Learning from substitutions in a nanobody against Holo-[acyl-carrier-protein] synthase

The target is Holo-[acyl-carrier-protein] synthase from Planctomycetota bacterium, possibly one domain of it.

Target sequence: MDFPRIEQMIERHGDRFVDRVFTAAEKQYAGSHRNSVEKYAGRFAAKEAILKLIGTGWRGRIGWTDIEVVNDPAGRPEVRLSGEVQQIAQRLRIRQISISITHTANFAIASAVALADSNEPERL

Starting nanobody, the first reference: EVQLVESGGGQVETGGSLRLSCQASGSTDSILAMAWFRQRPGKEREFVATIQISSGSTTYGSSVKGRFTISRDNAKSTVYLQMNSLKPEDTAVYYCYANGIESDSWGQGTQVTVSS

Here is the predicted structure of the unmutated complex.
């Protein structure tokens, strides 16, 4: 997610974009930092990575706020799932998701890796 | 609001190819992702492919991976689904979907029929 794109979406759509995509906790976290655009871009990139991870279970309407990025006490990003996304993860028998968020000068990159039960069907 | 119009459906023999198009109009700058779904006779609607607008990242359903390719033109108002090595099981109504900032939109669907 590049920073000019996230800035443009905030400028053009304001709270409609932010409230559509980010939870209250994510907004509070990003707003408490000088580099709020960078924090929003990182969280958006993480949500895209999670949607890609569960994509084979996707059945339509997925809420962006069903994926919440939080930081643990050490500052590492973690993911909490809810709603339809959580149900998909349960059907895939996902027990743990690890995410990594990296920033370059102009955009954020995220990756996601899931640990699932070995007896789980690989397709839905 | 975003309106979606699919085209390119039709009848083709097993092993053949078709290219579906979905043209978006209206508030297209609010689109976050576009996708294809399909509904086979007597089945629930199922995921086929998606493309994230900002990153260009693509994801495919397991039954079509390696055979289908989603792409977007440079104008960002049209997405395509290239369907190769078609099988009778691919017979379905194919729907375009847009996930947007304000709302989600669905196309009316286009029929694809794969004969043996």
């Amino acid at each position: 997610m590049d920073f000019p794109r996230i800035e443009q979406m905030i400028e053009r759509h304001g709270d409609r974009f932010v409230d559509r995509v980010f939870t209250a906790a994510e907004k509070q976290y990003a707003g408490s930092h000088r580099n709020s655009v960078e924090k929003y871009a990182g969280r958006f990139a993480a949500k895209e990575a999670i949607l890609k991870l569960i994509g084979t279970g996707w059945r339509g309407r997925i809420g962006w706020t069903d994926i919440e990025v939080v930081n643990d006490p050490a500052g590492r990003p973690e993911v909490r799932l809810s709603g339809e996304v959580q149900q998909i993860a349960q059907r895939l028998r996902i027990r743990q998701i690890s995410i990594s968020i990296t920033h370059t000068a102009n955009f954020a990159i995220a990756s996601a890796v899931a640990l699932a039960d070995s007896n789980e069907p690989e397709r839905l | 609001e975003v309106q979606l119009v699919e085209s390119g459906g039709g009848q083709v023999e097993t092993g053949g190819s078709l290219r579906l198009s979905c043209q978006a109009s209206g508030s297209t700058d609010s689109i976050l992702a576009m996708a294809w779904f399909r509904q086979r006779p007597g089945k629930e609607r199922e995921f086929v492919a998606t493309i994230q607008i900002s990153s260009g990242s693509t994801t495919y359903g397991s039954s079509v991976k390696g055979r289908f390719t989603i792409s977007r033109d440079n104008a960002k108002s049209t997405v395509y689904l290239q369907m190769n090595s078609l099988k009778p099981e691919d017979t379905a109504v194919y729907y375009c979907y847009a996930n947007g900032i304000e709302s989600d939109s669905w196309g009316q669907g286009t029929q694809v029929t794969v004969s043996s």

Every structure and every binding effect described here is computed, not measured in a laboratory. Residues are numbered sequentially along each chain as shown.

Begin in CDR2 of the binder. What happens when T59Y replaces a small polar side chain with a large aromatic one?

Result: no clear predicted change, so the reference stays as it is. The binder's Thr59 packs against the target's Lys52. Tyr59 keeps that contact and adds Gly55, Thr56 and Gly57, but the binder's Ala35 and Phe37 lose their packing on the target's Trp58. The local gain is perhaps offset by these losses nearby.

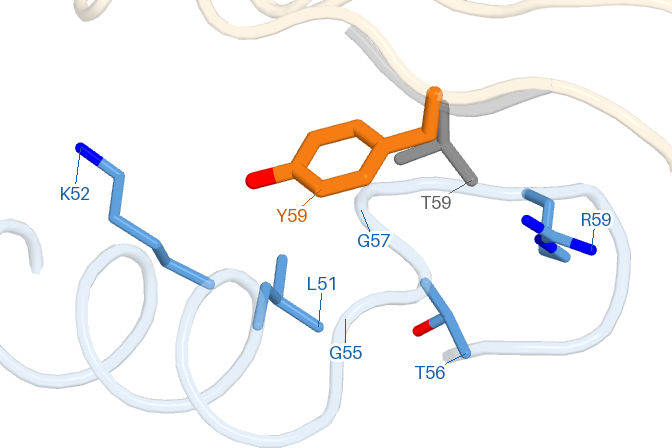
T59Y, with the old side chain gray, the new one orange and the target's Leu51, Lys52, Gly55, Thr56, Gly57 and Arg59 blue. Here and below, any dashes link polar atoms that lie close in one sampled model; some don't hold up in repeat predictions, and the text doesn't count them.

Now move to CDR3. How does the design respond to I101K, which puts a charged side chain where a greasy one was?

Result: a large predicted loss; the reference is kept. Ile101 packs among the target's His13, Arg16 and Phe17. With Lys101 the model finds no reliable placement, so no new contacts can be read. A likely reason is that lysine brings positive charge close to Arg16.

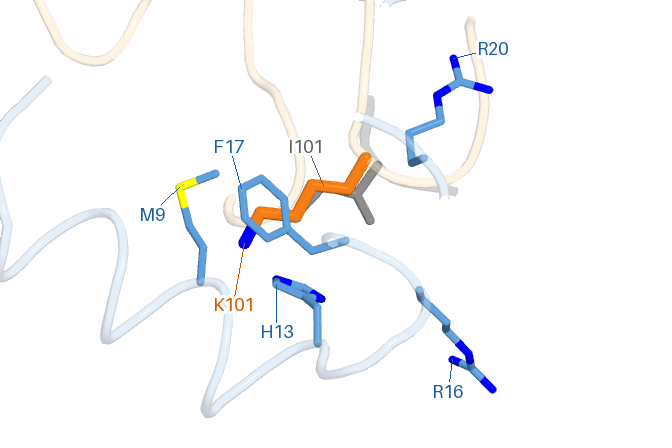
I101K beside the target's Met9, His13, Arg16, Phe17 and Arg20.

What if two substitutions arrive together, S55E in CDR2 and Y97E in CDR3, both adding negative charge?

Result: a large predicted loss, and neither is carried forward. In the reference, Ser55 has only a slight contact with the target's Glu48, while Tyr97 packs on Trp58. The variant's pose is too uncertain to show what replaces them. Glu55 would bring like charge towards Glu48, which may hurt, but the pair doesn't reveal how much each substitution contributes.

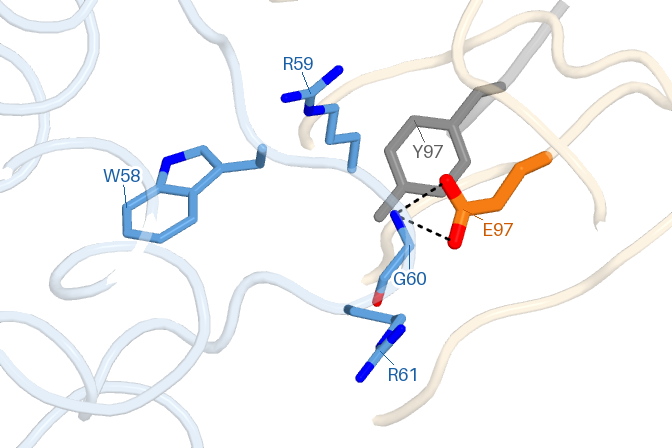
Y97E near the target's Trp58, Arg59, Gly60 and Arg61.

Consider another pair, both in CDR3: Y97R, and D104E, which keeps the charge but lengthens the side chain. Where does this variant land?

Result: again a large predicted loss, with the reference unchanged. Tyr97 packs on the target's Trp58 and Asp104 forms a salt bridge with Arg20; neither contact can be confirmed in the variant, whose placement is unreliable. Arg97 would add positive charge near the target's Arg59 and Arg61, a plausible problem, though the blame can't be divided between the two substitutions.

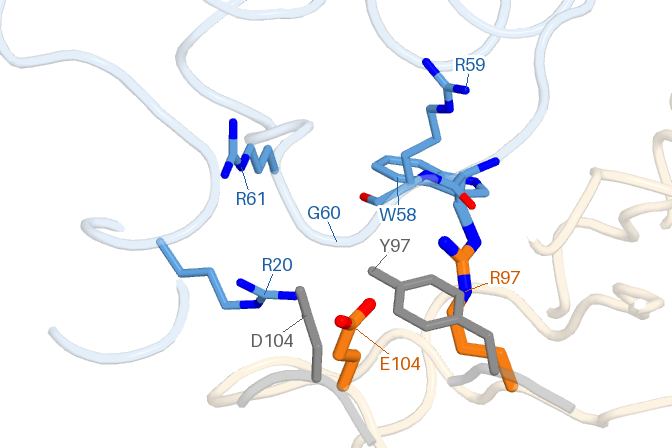
Y97R and D104E near the target's Arg20, Trp58, Arg59, Gly60 and Arg61.

What does N99G do, removing a CDR3 side chain altogether?

Result: a large predicted loss from a single substitution, so Asn99 stays. Its side chain hydrogen-bonds to the target's Trp64. Glycine has no side chain with which to make that bond, which probably matters here, although the variant's own pose isn't dependable.

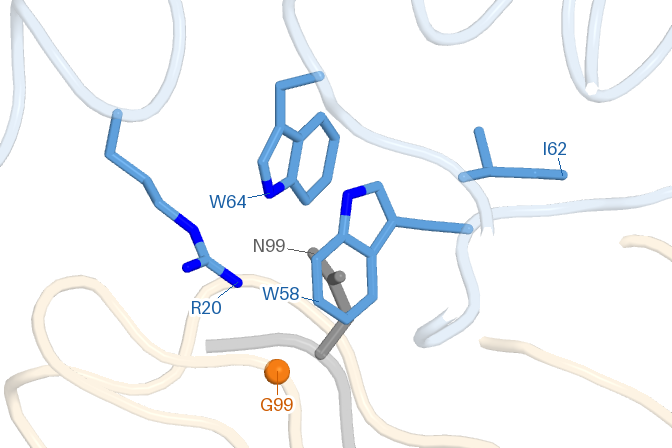
N99G near the target's Arg20, Trp58, Ile62 and Trp64.

Suppose Y97R is paired instead with S55K, so that both CDR2 and CDR3 gain positive charge. What follows?

Result: a large predicted loss, and the reference holds. Ser55 only grazes the target's Glu48, and Tyr97 packs on Trp58; the variant settles into no trustworthy pose. Lysine's charge is opposite to that of Glu48, yet the pair still fails to hold its predicted binding. Loss of the aromatic ring at 97 is a possible reason, shared with the two earlier pairs, but no variant so far tests it alone.

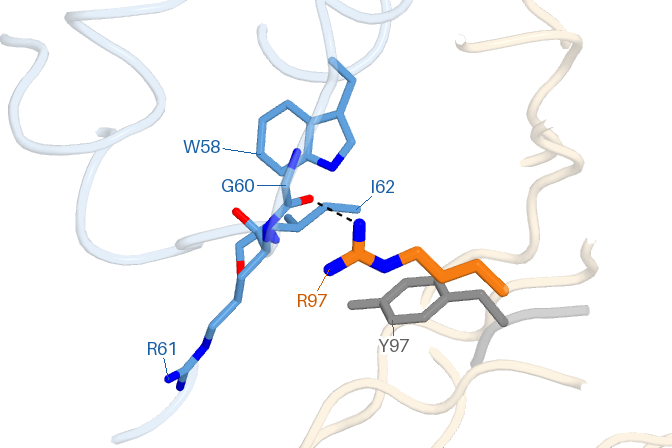
Y97R near the target's Trp58, Gly60, Arg61 and Ile62.

Turn to CDR1. Can L32V, a trim from one greasy side chain to a slightly smaller one, make a difference?

Result: yes, a large predicted loss, and Leu32 is retained. Leu32 packs on the target's Trp64. Valine is just as greasy but shorter, so it may fill the space less well. The model gives no firm placement for the variant, which leaves that explanation tentative.

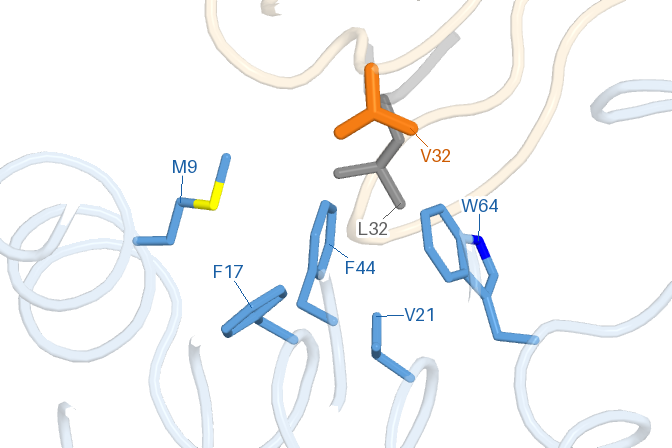
L32V near the target's Met9, Phe17, Val21, Phe44 and Trp64.

Next comes a pair of small changes: I53S in CDR2 and G100A in CDR3. How do they fare together?

Result: a predicted gain, and both substitutions enter the reference. Ile53 has no lasting contact with the target, while Ser53 lies just within reach of Arg5. At 100, the backbone hydrogen bond to the target's Arg20 is present before and after. These contacts hardly explain the improvement, and the pair doesn't show which substitution supplies it.

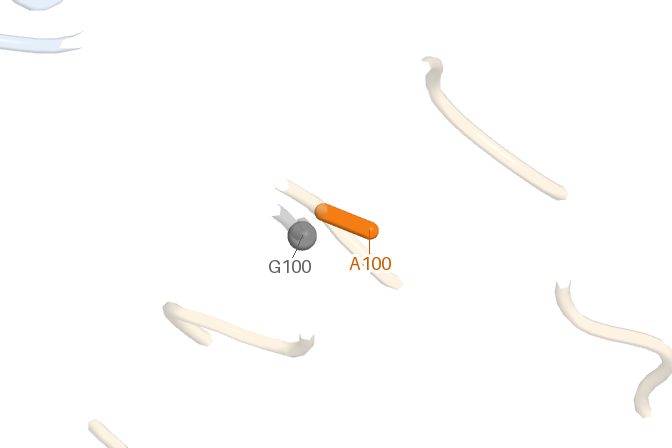
G100A, with no target residue close enough to be drawn.

With Ser53 and Ala100 in place, what does D104L do to CDR3, exchanging a negative charge for a greasy side chain?

Result: a large predicted loss; Asp104 remains. In this reference it forms salt bridges with both Arg20 and Arg61 of the target. Leucine carries no charge and can't form either, the simplest explanation for the loss, even though the variant's pose is unresolved.

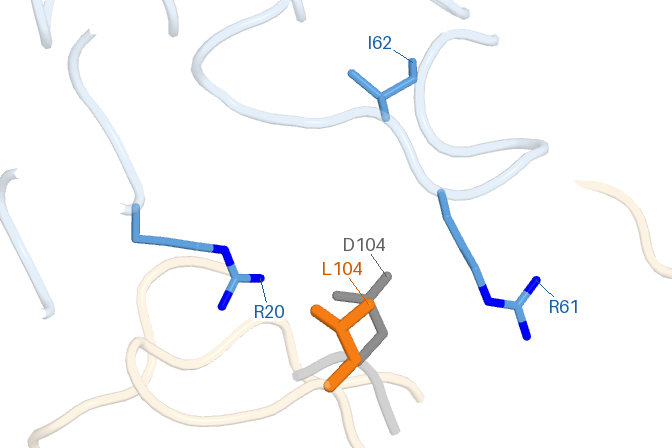
D104L near the target's Arg20, Arg61 and Ile62.

Back in CDR2, what does Q52F bring by replacing a polar side chain with an aromatic one?

Result: a predicted gain, and Phe52 joins the reference. Gln52 packs only on the target's Glu48, whereas Phe52 packs on Glu48, Leu51, Lys52 and Trp64. The broad, greasy ring probably suits this patch by covering more of it. Nearby, the binder's Ser57 exchanges its hydrogen bond to the target's Lys52 for packing on the same residue.

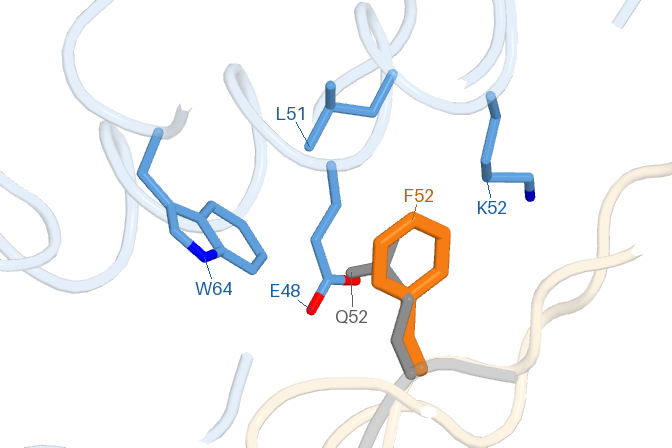
Q52F near the target's Glu48, Leu51, Lys52 and Trp64.

What happens when D29S in CDR1 is combined with N99L in CDR3?

Result: a predicted loss, so neither substitution is kept. Asp29 lies loosely near the target's Met9, Arg12 and His13; Ser29 packs on Arg12 but has no charge to offer it. Asn99 packs on Ile62 and hydrogen-bonds to Trp64, while Leu99 only packs on Trp64. Losing that polar bond may contribute, but the two substitutions aren't separated. The binder's Tyr97 also loses its contacts with Ile62.

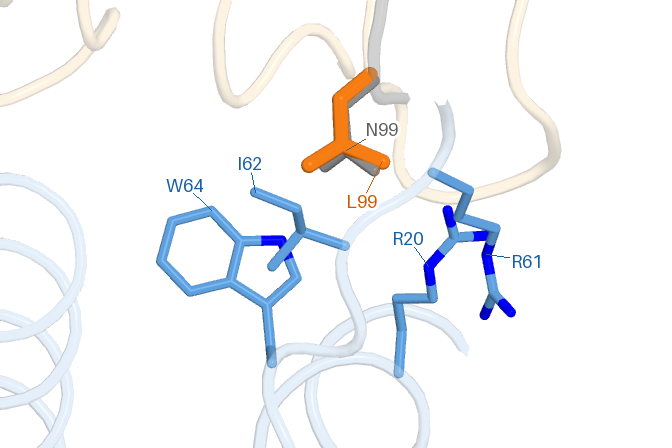
N99L near the target's Arg20, Arg61, Ile62 and Trp64.

Return to position 52 in CDR2. How does F52D, a small negative side chain in place of the ring, compare with the reference?

Result: a large predicted loss, and Phe52 stays. Its packing on the target's Leu51, Lys52 and Trp64 disappears. Asp52 still touches Glu48, but the two carry like charges, so repulsion is a reasonable suspect.

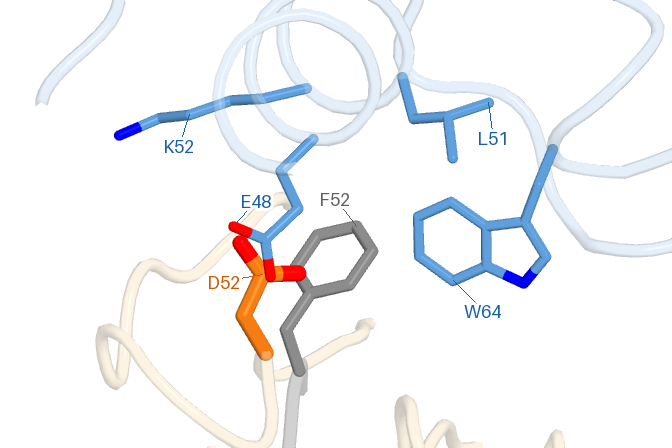
F52D near the target's Glu48, Leu51, Lys52 and Trp64.

What about S57G, which strips a small side chain from CDR2?

Result: no clear predicted change, and the reference keeps Ser57. Serine packs on the target's Lys52, while glycine leaves only a marginal contact there. Apparently this small piece of packing carries little weight in the prediction.

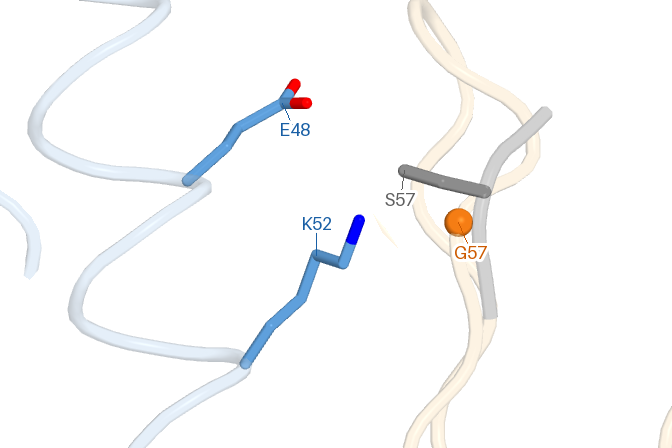
S57G near the target's Glu48 and Lys52.

Position 99 in CDR3 comes up again, this time alone: how does N99R perform, with its long, positively charged side chain?

Result: a large predicted loss, leaving Asn99 in place. Asn99 packs on the target's Ile62 and hydrogen-bonds to Trp64. Arginine is much bulkier and may not fit in the same space, but without a credible pose its actual position is unknown.

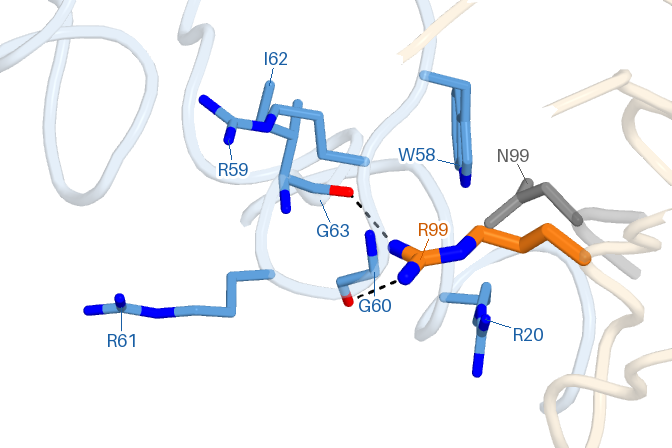
N99R near the target's Arg20, Trp58, Arg59, Gly60, Arg61, Ile62 and Gly63.

And S103K, also in CDR3, where a small polar side chain becomes a long charged one?

Result: no clear predicted change, so Ser103 is retained. Serine has a fleeting contact with the target's Arg20, and lysine has no lasting contact at all. The side chain here seems to contribute little. Elsewhere, the binder's Ser57 gains a hydrogen bond to the target's Lys52, without a clear benefit overall.

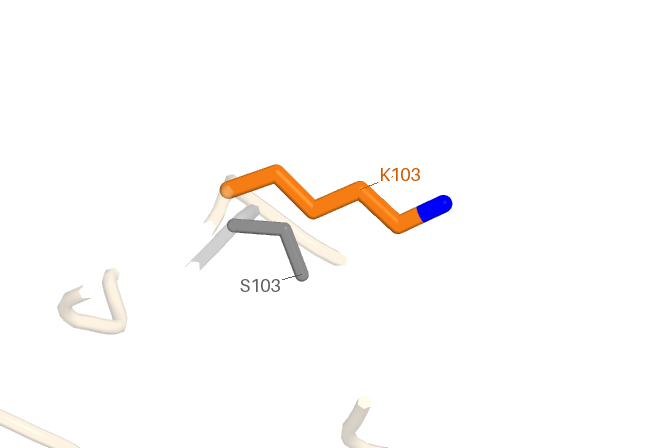
S103K, with no target residue close enough to be drawn.

If negative charge is one option at position 52, positive charge is another. What does F52R do?

Result: a large predicted loss; the reference still carries Phe52. Arg52 packs on the target's Glu48, but the contacts with Leu51, Lys52 and Trp64 are gone. Opposite charge near Glu48 seems not to make up for the lost aromatic packing.

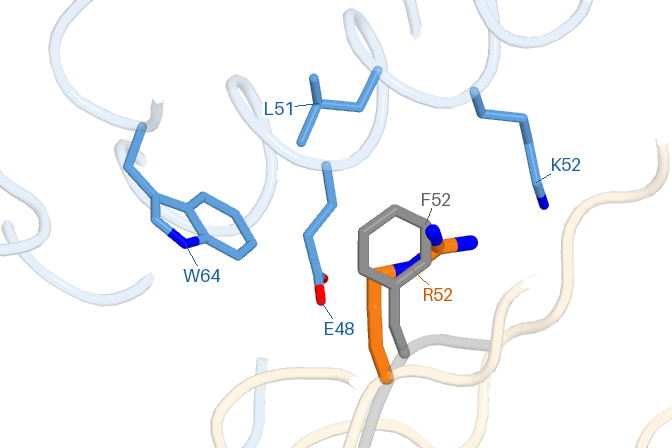
F52R near the target's Glu48, Leu51, Lys52 and Trp64.

Now a gentler change at that position, F52Y, which keeps the ring and adds a hydroxyl, is paired with N99M in CDR3. What is the outcome?

Result: a predicted loss, and neither substitution goes forward. Tyr52 packs on the target's Glu48 and Leu51 but no longer on Lys52 or Trp64. Met99 packs on Trp58 and Trp64, without the hydrogen bond that Asn99 makes to Trp64. Greasy packing may not replace that polar contact, though the pair leaves each substitution's share open.

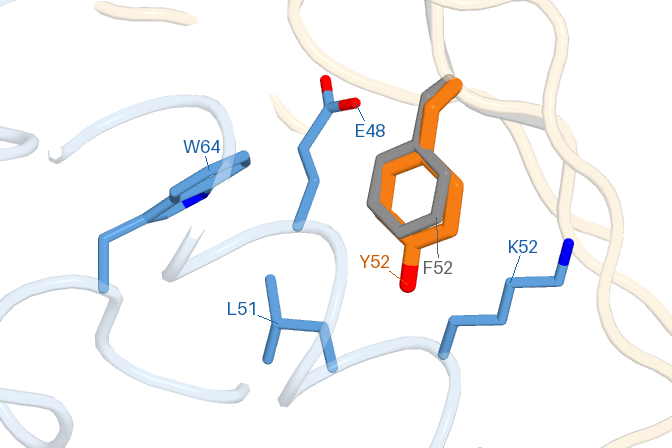
F52Y near the target's Glu48, Leu51, Lys52 and Trp64.

Finally, what does S54Q do in CDR2, extending a short polar side chain into a longer one?

Result: a predicted gain, and Gln54 enters the reference. Ser54 packs only on the target's Met1; Gln54 packs on Met1, Met9 and Phe44. The extra length likely allows the wider contact. The binder's Ser57 also gains a hydrogen bond to the target's Lys52.

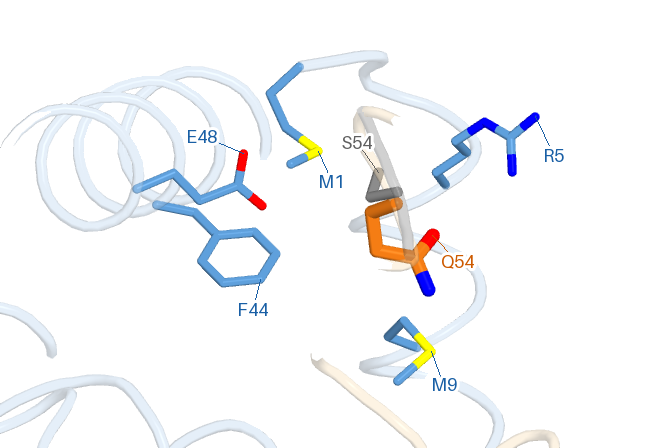
S54Q near the target's Met1, Arg5, Met9, Phe44 and Glu48.

This last variant is the overall best. It carries Q52F, I53S, S54Q and G100A, and shows a large predicted gain over the starting design.

Final sequence: EVQLVESGGGQVETGGSLRLSCQASGSTDSILAMAWFRQRPGKEREFVATIFSQSGSTTYGSSVKGRFTISRDNAKSTVYLQMNSLKPEDTAVYYCYANAIESDSWGQGTQVTVSS

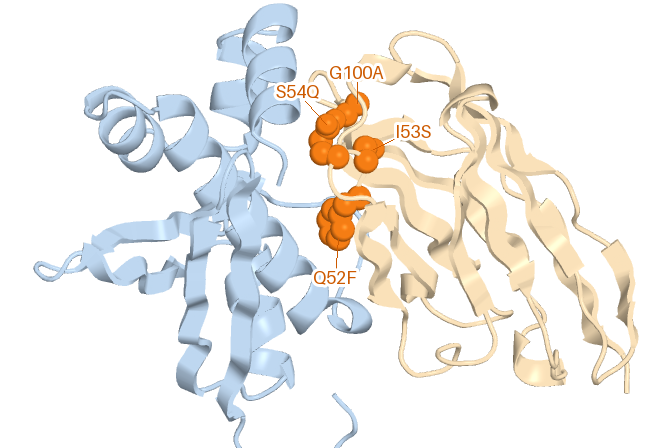
The whole final complex, with the target pale blue, the binder pale orange and the side chains that differ from the start shown as orange spheres.

What, then, does this target want from a binder? The predictions favor a greasy core with well-placed polar and charged contacts around it. Position 52 favors phenylalanine over glutamine, aspartate or arginine; tyrosine is tested only alongside another change. Position 54 favors glutamine, long enough to reach Met1, Met9 and Phe44. Leucine at 32 and isoleucine at 101 supply greasy packing, and valine and lysine, respectively, are poor substitutes.

Around that core, Asn99 pairs packing on Ile62 with a hydrogen bond to Trp64. Glycine and arginine each fail there alone, while leucine and methionine appear only in losing pairs. Asp104 faces Arg20 and Arg61, and leucine is a poor replacement; glutamate remains unresolved because it came with Y97R. Asp29 and Glu102 form salt bridges with the target's Arg12 and Arg16, but Asp29 is changed only in a pair and Glu102 never.

Tyr97 looks worth keeping, with the caution that its replacements always came with a second change. The benefit of Ser53 and Ala100 likewise belongs to the pair. Positions 57, 59 and 103 tolerate the single substitutions tried, so they offer some freedom. Above all, the predictions advise against placing negative charge by Glu48 at position 52, positive charge by Arg16 at position 101, or giving up the aromatic ring at 52 for a charged side chain.